Designing an antibody Fv against a DUF1876 protein

A glutamate sits on a strand in the middle of this site, with more strands on one side and a helical surface on the other. It belongs to our target, a DUF1876 domain-containing protein from Actinomycetota. Nobody has measured binding here: every structure and outcome is a computed prediction.

Target sequence: MTHTWNVTVQLFDADDLVREGRLTTAHAVLTTSAGTTLEAHGEARRNPDDPPVPEIGEELATARALRDLADRLLAATSDDIAAFEHHPVHLDA

Starting Fv: VH: QVQLQESGPGLVKPSQTLSLTCSFSGFSLDNPLLGVGWIRQPSGKGLEWLAYINHNGGAQYNPSLKSRLTISKDTSKNQVSLKITSVTAADTAVYFCARGTVSYHDYWGQGTLVTVSS VL: DIQMTQSTSSLSASVGDRVTITCRASQRSNNYVAWYQQKPGKAVKLLIYYDRSLHSGVPSRFSGSGSGTDYTLTISSLQQEDFATYFCQQHSLRTSTFGQGTKLEIK

Co-folded model of the target and the binder:
Amino acid sequence: MTHTWNVTVQLFDADDLVREGRLTTAHAVLTTSAGTTLEAHGEARRNPDDPPVPEIGEELATARALRDLADRLLAATSDDIAAFEHHPVHLDA
Amino acid sequence: QVQLQESGPGLVKPSQTLSLTCSFSGFSLDNPLLGVGWIRQPSGKGLEWLAYINHNGGAQYNPSLKSRLTISKDTSKNQVSLKITSVTAADTAVYFCARGTVSYHDYWGQGTLVTVSS
Amino acid sequence: DIQMTQSTSSLSASVGDRVTITCRASQRSNNYVAWYQQKPGKAVKLLIYYDRSLHSGVPSRFSGSGSGTDYTLTISSLQQEDFATYFCQQHSLRTSTFGQGTKLEIK
């Protein structure tokens, strides 16, 4: 039996018209085959004086979002085990 | 233009089931990043999160109310519904639906008052 | 069970003041905190998400900060239109919880 889980990552670039802001945000959503949803995000900031290189900010924000998603999935697993066993549990990757 | 509007019965008798509908426009629930949540506010009190439904029908519920709540969607009608069974006076509140991710709600309806009274 | 506590239910300040509203989570929030503004007769507005990201169209005088269990919303120079009730919200993996609200009274 094969189960498919999906991760969707959406990227946002933010401009600050008052201060030239260079912020990329990645929003990641994991949807499991049972319908469970976990959310995570990551950000990347660049110095205002540097030329913009959009791919670097997007790559870094995405990497941070995916790391946060992995951590949150471990936390959700730890909570599920703790509820089943009736004591606190901490899992490490 | 994202808009959401709640509709409900106004008055419900104790022990009955409260049914609410959120009709929305300006977005679609076939987007995996978006869903609709329900929040309520009793008179003079704060906000209480109730439930959230995602694009594929996955639901999350306030654990203190979970046994009484059912959230569902009709994607073809751009509607999300909430049912609350066995209502009491404690369920009297303004009920809001709101779009967003599971972690925050960026657009809210105006709310609809539901009074539970004999 | 994660609870969000806004210990101040009502706060008075003058136009031009710097105002700070606080919210405390009963356990670590990991910065999944949002702030909302509610005015009578108007739809609730999102101000801040992910503890400090400013929602589109929100004036830059609003800012968020915090970590762990302690989170704040700051209005750097209070304006007349900022009279409202402010709520924090925390999302913990599978549930969300709102604070009790802080009513900001101007004058």
């Amino acid at each position: 039996m094969t189960h498919t889980w999906n991760v969707t990552v959406q990227l946002f670039d933010a401009d600050d018209l008052v201060r030239e802001g260079r912020l990329t945000t990645a929003h990641a959503v994991l949807t499991t085959s049972a319908g469970t949803t976990l959310e995570a995000h990551g950000e990347a900031r660049r110095n205002p004086d540097d030329p913009p290189v959009p791919e670097i900010g997007e790559e870094l924000a995405t990497a941070r979002a995916l790391r946060d998603l992995a951590d949150r999935l471990l936390a959700a697993t730890s909570d599920d085990i703790a509820a089943f066993e009736h004591h606190p549990v901490h899992l490490d990757a | 233009q994202v808009q959401l509007q709640e509709s409900g019965p106004g008055l419900v008798k104790p022990s009955q089931t409260l049914s609410l509908t959120c009709s929305f426009s300006g977005f679609s629930l076939d987007n995996p990043l978006l869903g609709v949540g329900w929040i309520r506010q009793p008179s003079g009190k704060g906000l209480e999160w109730l439930a959230y439904i995602n694009h594929n029908g996955g639901a999350q519920y306030n654990p203190s109310l979970k046994s009484r709540l059912t959230i569902s969607k009709d994607t073809s009608k751009n509607q999300v519904s909430l049912k609350i069974t066995s209502v009491t006076a404690a369920d009297t509140a303004v009920y809001f639906c709101a779009r967003g991710t599971v972690s925050y709600h960026d657009y809210w309806g105006q709310g609809t008052l539901v009074t539970v009274s004999s | 069970d994660i609870q969000m506590t806004q210990s101040t239910s009502s706060l008075s300040a003058s136009v031009g003041d710097r105002v700070t509203i606080t919210c405390r989570a009963s356990q670590r929030s990991n910065n999944y905190v949002a702030w909302y503004q509610q005015k009578p007769g108007k739809a609730v507005k999102l101000l801040i998400y992910y503890d400090r990201s400013l929602h589109s169209g929100v004036p830059s005088r609003f800012s968020g900060s915090g970590s762990g269990t302690d989170y704040t919303l700051t209005i750097s120079s209070l304006q007349q239109e900022d009279f409202a009730t402010y709520f924090c919200q925390q999302h913990s993996l599978r549930t969300s919880t709102f604070g009790q609200g802080t009513k900001l009274e101007i004058k």

Numbering runs sequentially along each chain and follows no antibody scheme. At the start, that glutamate, target Glu39, hydrogen-bonds to heavy-chain Thr101, Val102 and Ser103 and to light-chain Tyr50. We compare each design with the best so far, the incumbent.

Q: What happens to binding when the Fv carries heavy-chain S103Y?

A: It is predicted to deteriorate sharply. Ser103, in CDR-H3, hydrogen-bonds to target Glu39 through both backbone and side chain, whereas the tyrosine variant cannot be placed reliably on the target. The ring probably crowds a spot suited to a small hydroxyl. We keep serine.

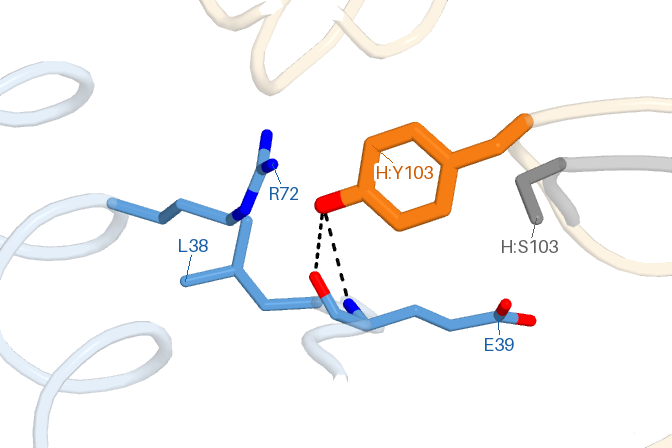
Heavy-chain S103Y, with the old side chain gray, the new one orange, and target Leu38, Glu39 and Arg72 blue. Only one of the repeated predictions is pictured each time, with dashes for its possible hydrogen bonds; the text goes by what most predictions agree on, which may be fewer bonds.

Q: Is binding preserved in the heavy-chain V102K variant?

A: No, predicted binding is greatly reduced. Val102, next door in CDR-H3, rests against target Thr37 and Glu39 and bonds to the latter through its backbone. With lysine, no convincing complex emerges. A nearby glutamate is apparently no reason to trade compact packing for a long, charged chain. Valine stays.

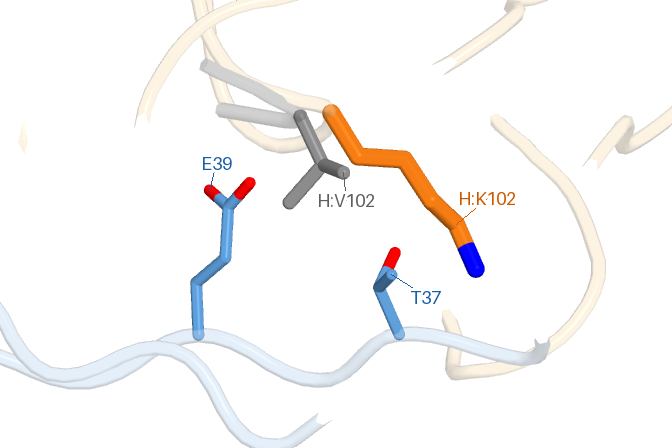
Heavy-chain V102K beside target Thr37 and Glu39.

Q: Can the heavy-chain G58L variant out-bind the incumbent?

A: No, it is predicted to fall far short. Gly58, in CDR-H2, only grazes target Gly35, and the leucine variant's placement is uncertain, so contacts explain little. Perhaps the loop needs glycine's small size or backbone freedom. We retain it.

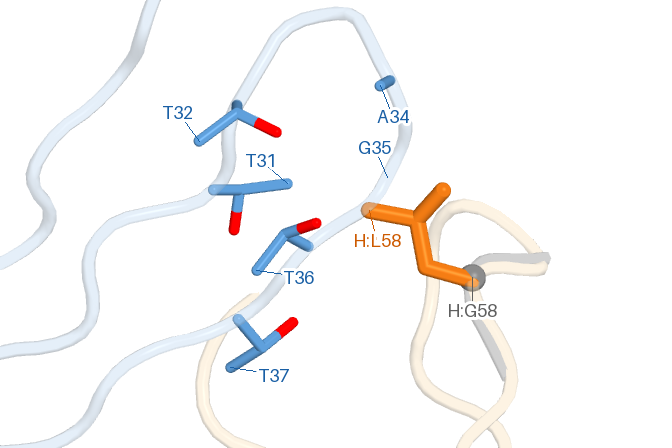
Heavy-chain G58L, laid onto the earlier design's pose, near target Thr31, Gly35 and Thr37.

Q: If we make heavy-chain L33G, do we lose affinity?

A: Yes, predicted affinity falls. Leu33, in CDR-H1, covers target Thr8, Gln10 and Val29, while the glycine variant finds no dependable fit. Removing the side chain presumably leaves that strand surface bare, and we drop the edit.

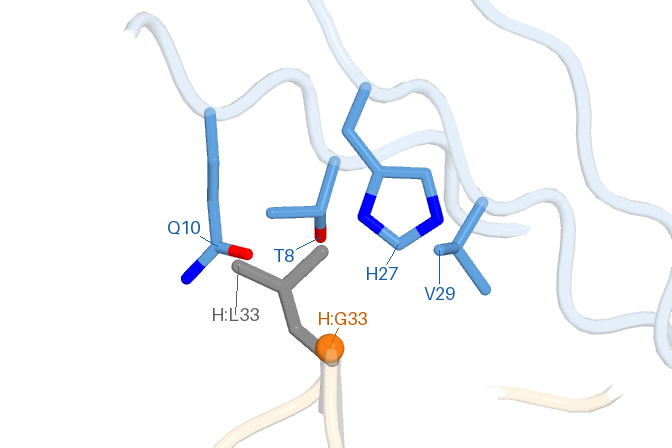
Heavy-chain L33G with target Thr8, Gln10, His27 and Val29.

Q: Can you tell me whether light-chain Y50R affects binding?

A: It seems to: modelled binding weakens. Tyr50, in CDR-L2, lies against target His41 and hydrogen-bonds to His27 and Glu39. Arginine yields no trustworthy arrangement, possibly because a flexible cation replaces a ring poorly among histidines. The start remains the incumbent.

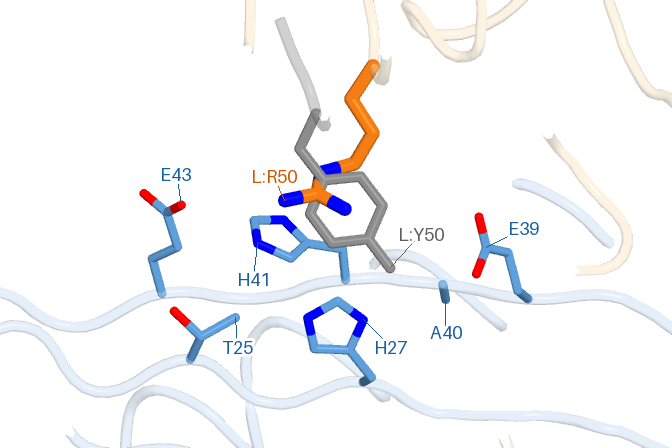
Light-chain Y50R near target His27, Glu39 and His41.

Q: Does L33I/R94K, heavy-chain and light-chain respectively, give better affinity than the incumbent has?

A: No, computed affinity is about equal. Isoleucine touches target Thr8, Gln10 and Val29 just as leucine does, and lysine in CDR-L3 maintains arginine's salt bridge to target Asp80. Both conserve the chemistry, which likely explains the tie. Neither is carried forward.

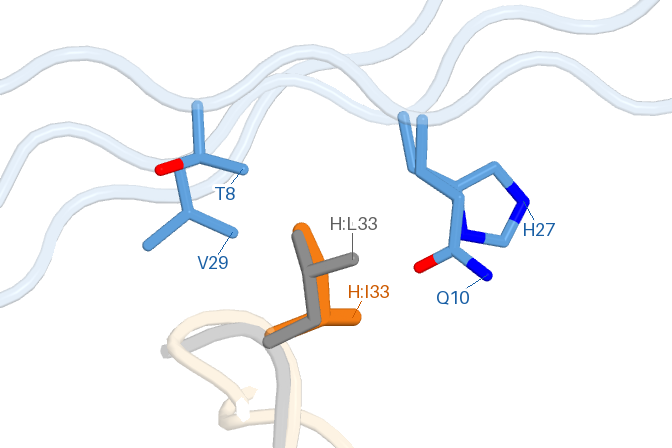
Heavy-chain L33I with target Thr8, Gln10 and Val29.

Q: What happens to binding with L33F/S53L, again heavy-chain and light-chain respectively?

A: It is predicted to improve. Phe33 keeps leucine's partners and also reaches target Val9 and His27. In CDR-L2, Ser53 merely brushes target Glu43, whereas Leu53 settles against Thr25. Elsewhere, heavy-chain Pro32 gains target Val29 and light-chain Arg52 forms a salt bridge with target Glu43, although heavy-chain His55 loses its packing against target Thr31. Broader nonpolar coverage of the strands is a plausible cause, but this design cannot divide the credit. Both edits enter the new incumbent.

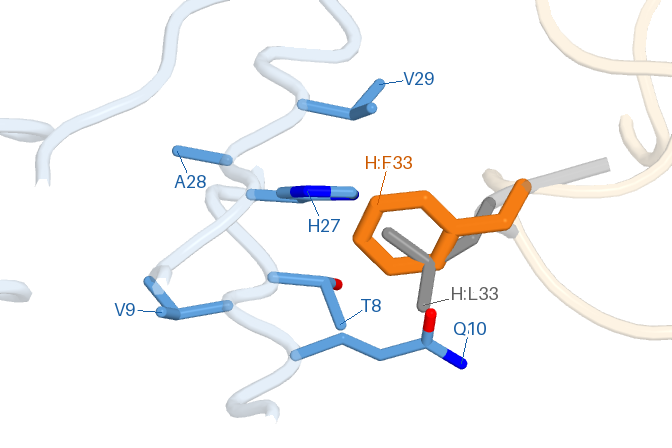
Heavy-chain L33F with target Thr8, Val9, Gln10, His27 and Val29.

Q: Is binding preserved with light-chain Y50H?

A: Yes, it is essentially preserved in the prediction. Tyr50 now leans on target His27 and His41 and bonds to Glu39; histidine keeps only the His41 contact. Also lost are the heavy-chain Ser103 backbone bond to target Glu39, a light-chain Tyr32 bond to target His41, and the light-chain Arg52 salt bridge. These losses do not explain a tie, though a smaller aromatic ring may suffice. The incumbent stands.

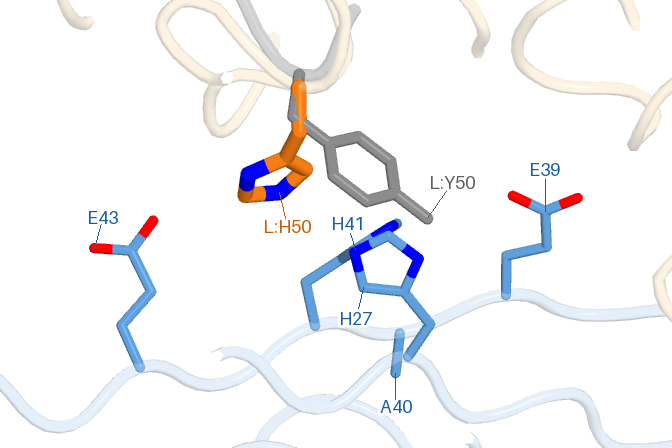
Light-chain Y50H near target His27, Glu39, His41 and Glu43.

Q: Can the heavy-chain H55Q variant out-bind the incumbent?

A: No, it is expected to tie. His55, in CDR-H2, now only skims target Thr31, and glutamine has no lasting partner. Heavy-chain Phe33 picks up target Ala28 and heavy-chain Gln60 bonds to target Thr37, while heavy-chain Asn54 releases the backbone of target Gly35. The position looks peripheral, and we leave it as histidine.

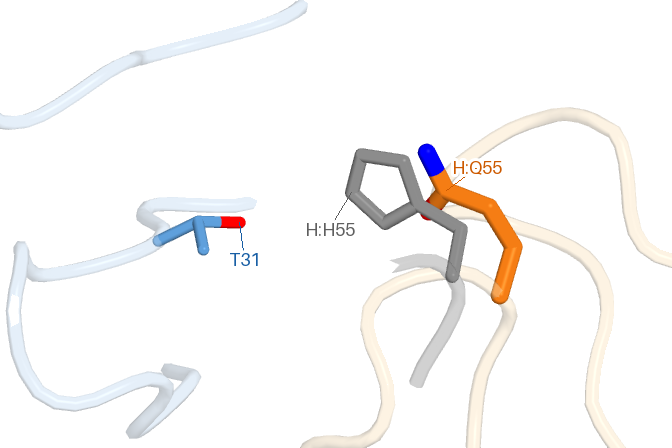
Heavy-chain H55Q beside target Thr31.

Q: If we make light-chain Y50R/R94N, do we lose affinity?

A: Yes, predicted affinity falls steeply. The edits remove both the ring against target His27 and His41 and the charge paired with target Asp80, and no reliable bound structure results. Y50R fares poorly alone in the starting design; losing the salt bridge may add to the damage, but R94N is not isolated. We take neither.

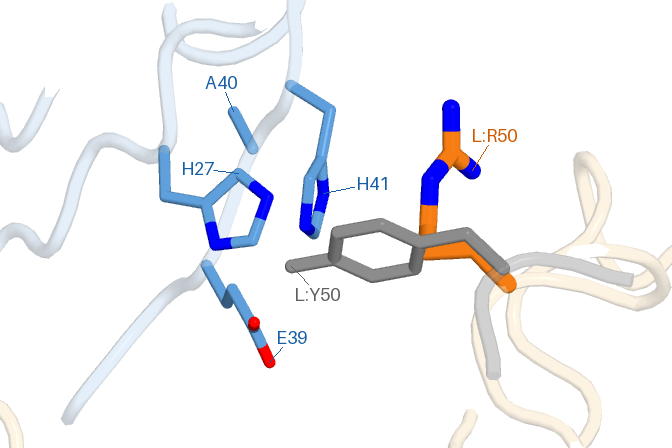
Light-chain Y50R with target His27, Glu39, Ala40 and His41.

Q: Would you say heavy-chain P32E affects binding?

A: It appears to: predicted binding weakens. Pro32, in CDR-H1, sits against target Thr8 and Val29. Glutamate stays on Thr8 and adds a hydrogen bond there, but gives up Val29, and the light-chain Arg52 salt bridge disappears. The new bond seemingly cannot repay proline's nonpolar contact and rigidity. Proline stays.

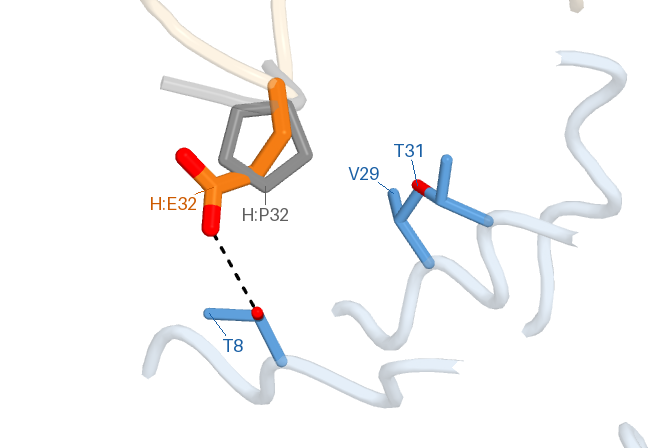
Heavy-chain P32E near target Thr8, Val29 and Thr31.

Q: Does heavy-chain T101M give better affinity than the incumbent has?

A: Yes, computed affinity is better. Thr101, in CDR-H3, both touches and hydrogen-bonds to target Glu39; methionine keeps the packing without the bond. Meanwhile heavy-chain Asn56 meets target Gly35, and light-chain His91 contacts target Glu39 and bonds to Arg72. The longer, pliable side chain may help neighbouring loops settle. We carry T101M forward.

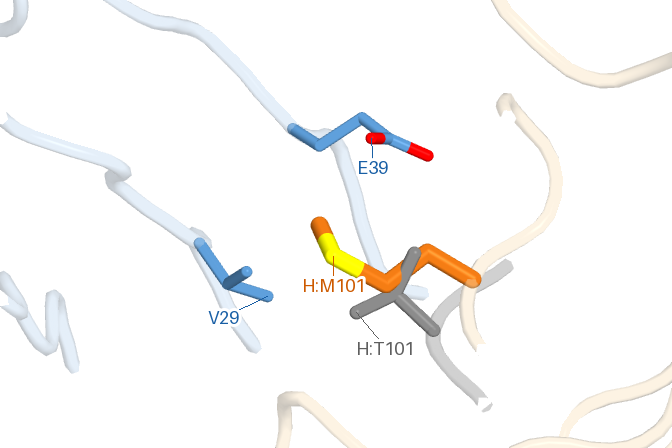
Heavy-chain T101M with target Val29 and Glu39.

Q: What happens to binding when the Fv carries light-chain Y50F?

A: We get a predicted improvement. Phenylalanine forfeits tyrosine's bond to target Glu39 but remains against His27 and His41. Heavy-chain Tyr104 now reaches target His27, and the backbones of light-chain Asn30 and Ser92 bond to target His41 and Arg72 respectively. In exchange, light-chain Tyr32 loses a bond to target His41, and light-chain His91 leaves target Glu39. Taken with the histidine and arginine results, this suggests that the ring matters and the hydroxyl is dispensable. Y50F joins the incumbent.

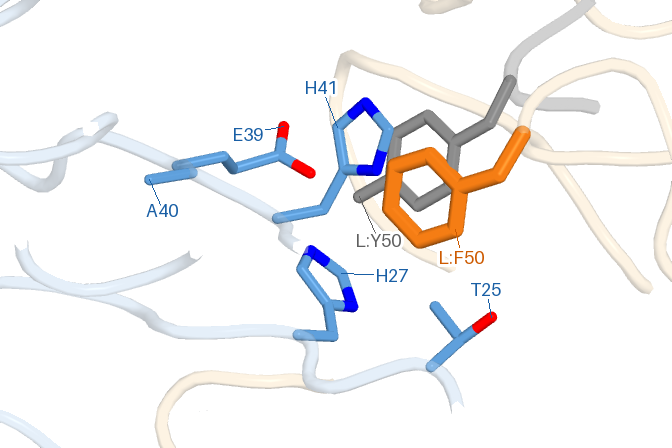
Light-chain Y50F near target His27, Glu39 and His41.

Q: Is binding preserved in the light-chain L93D variant?

A: No, modelled binding is reduced. Leu93, in CDR-L3, nestles among target Leu38, Arg72, Ala75 and Ala76, with a backbone bond to Arg72. Aspartate loses all this and lies close to target Asp79. Contacts from heavy-chain Asn54 and Asn56 and light-chain Asn30 also go. Lost packing and repulsion between negative charges are the likely causes. We keep leucine.

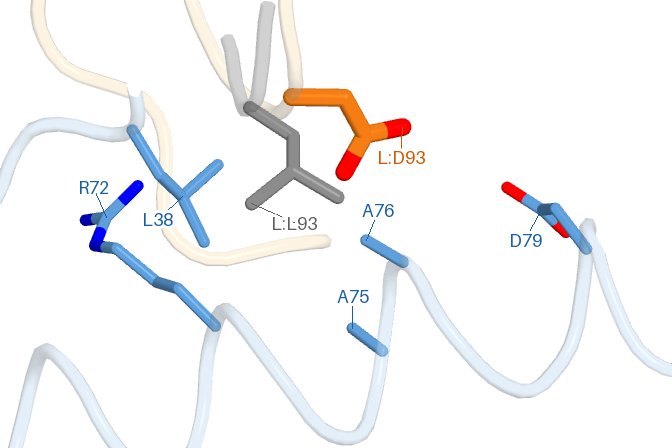
Light-chain L93D with target Leu38, Arg72, Ala75, Ala76 and Asp79.

Q: Can the heavy-chain F33L variant out-bind the incumbent?

A: No, it falls far short in the prediction. Leucine retains target Thr8, Gln10 and Val29 but misses Val9 and His27. Heavy-chain Gln60 and light-chain Tyr32 gain hydrogen bonds, yet heavy-chain Pro32 and light-chain Ser92 and Leu93 shed contacts. Because light-chain Leu53 is still present, this isolates the value of Phe33, whose broad ring probably spans the strands better. Phenylalanine stays.

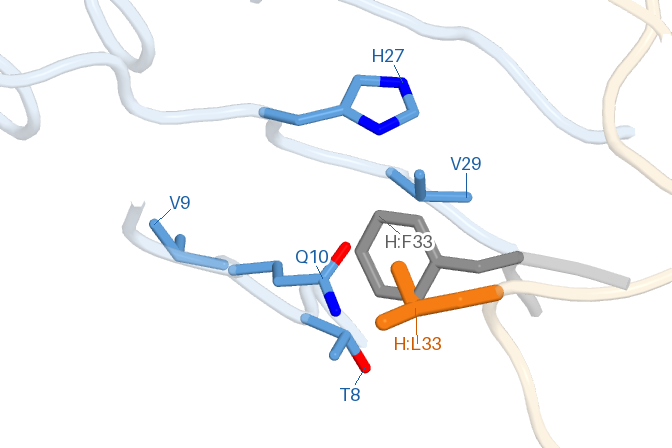
Heavy-chain F33L with target Thr8, Val9, Gln10, His27 and Val29.

The best design overall therefore carries heavy-chain L33F/T101M and light-chain Y50F/S53L. It is predicted to bind far better than the start, with moderate confidence in the modelled interface.

Final Fv: VH: QVQLQESGPGLVKPSQTLSLTCSFSGFSLDNPFLGVGWIRQPSGKGLEWLAYINHNGGAQYNPSLKSRLTISKDTSKNQVSLKITSVTAADTAVYFCARGMVSYHDYWGQGTLVTVSS VL: DIQMTQSTSSLSASVGDRVTITCRASQRSNNYVAWYQQKPGKAVKLLIYFDRLLHSGVPSRFSGSGSGTDYTLTISSLQQEDFATYFCQQHSLRTSTFGQGTKLEIK

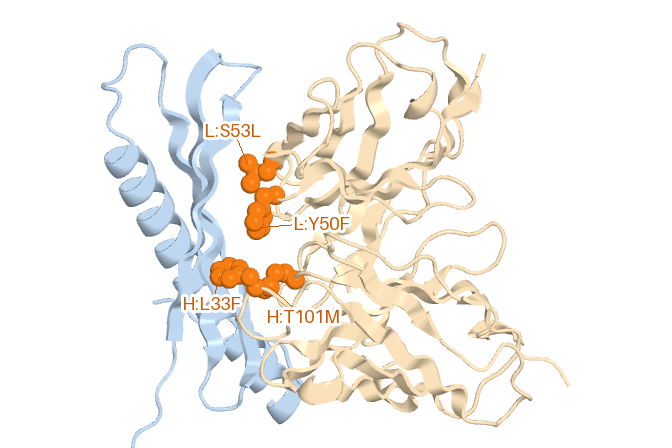
The whole final complex, with the target pale blue, the binder pale orange and side chains that differ from the start as orange spheres.

So what does this target want? Over its strands, the predictions favor aromatic rings: phenylalanine at heavy-chain 33 and at light-chain 50, with proline preferred to glutamate at heavy-chain 32. Light-chain Leu53 accompanies them, though its own contribution is untested. Around target Glu39, they favor heavy-chain methionine at 101, compact valine at 102 and small serine at 103, with the valine backbone and the serine supplying hydrogen bonds. On the helical side, they favor nonpolar leucine at light-chain 93 and probably a positive charge at light-chain 94, facing target Asp80.

The predictions argue against bulk at heavy-chain 58 and 103, against shrinking heavy-chain 33, and against charges at heavy-chain 32 and 102 or light-chain 50 and 93, where the favored side chains are uncharged and fit closely against the target.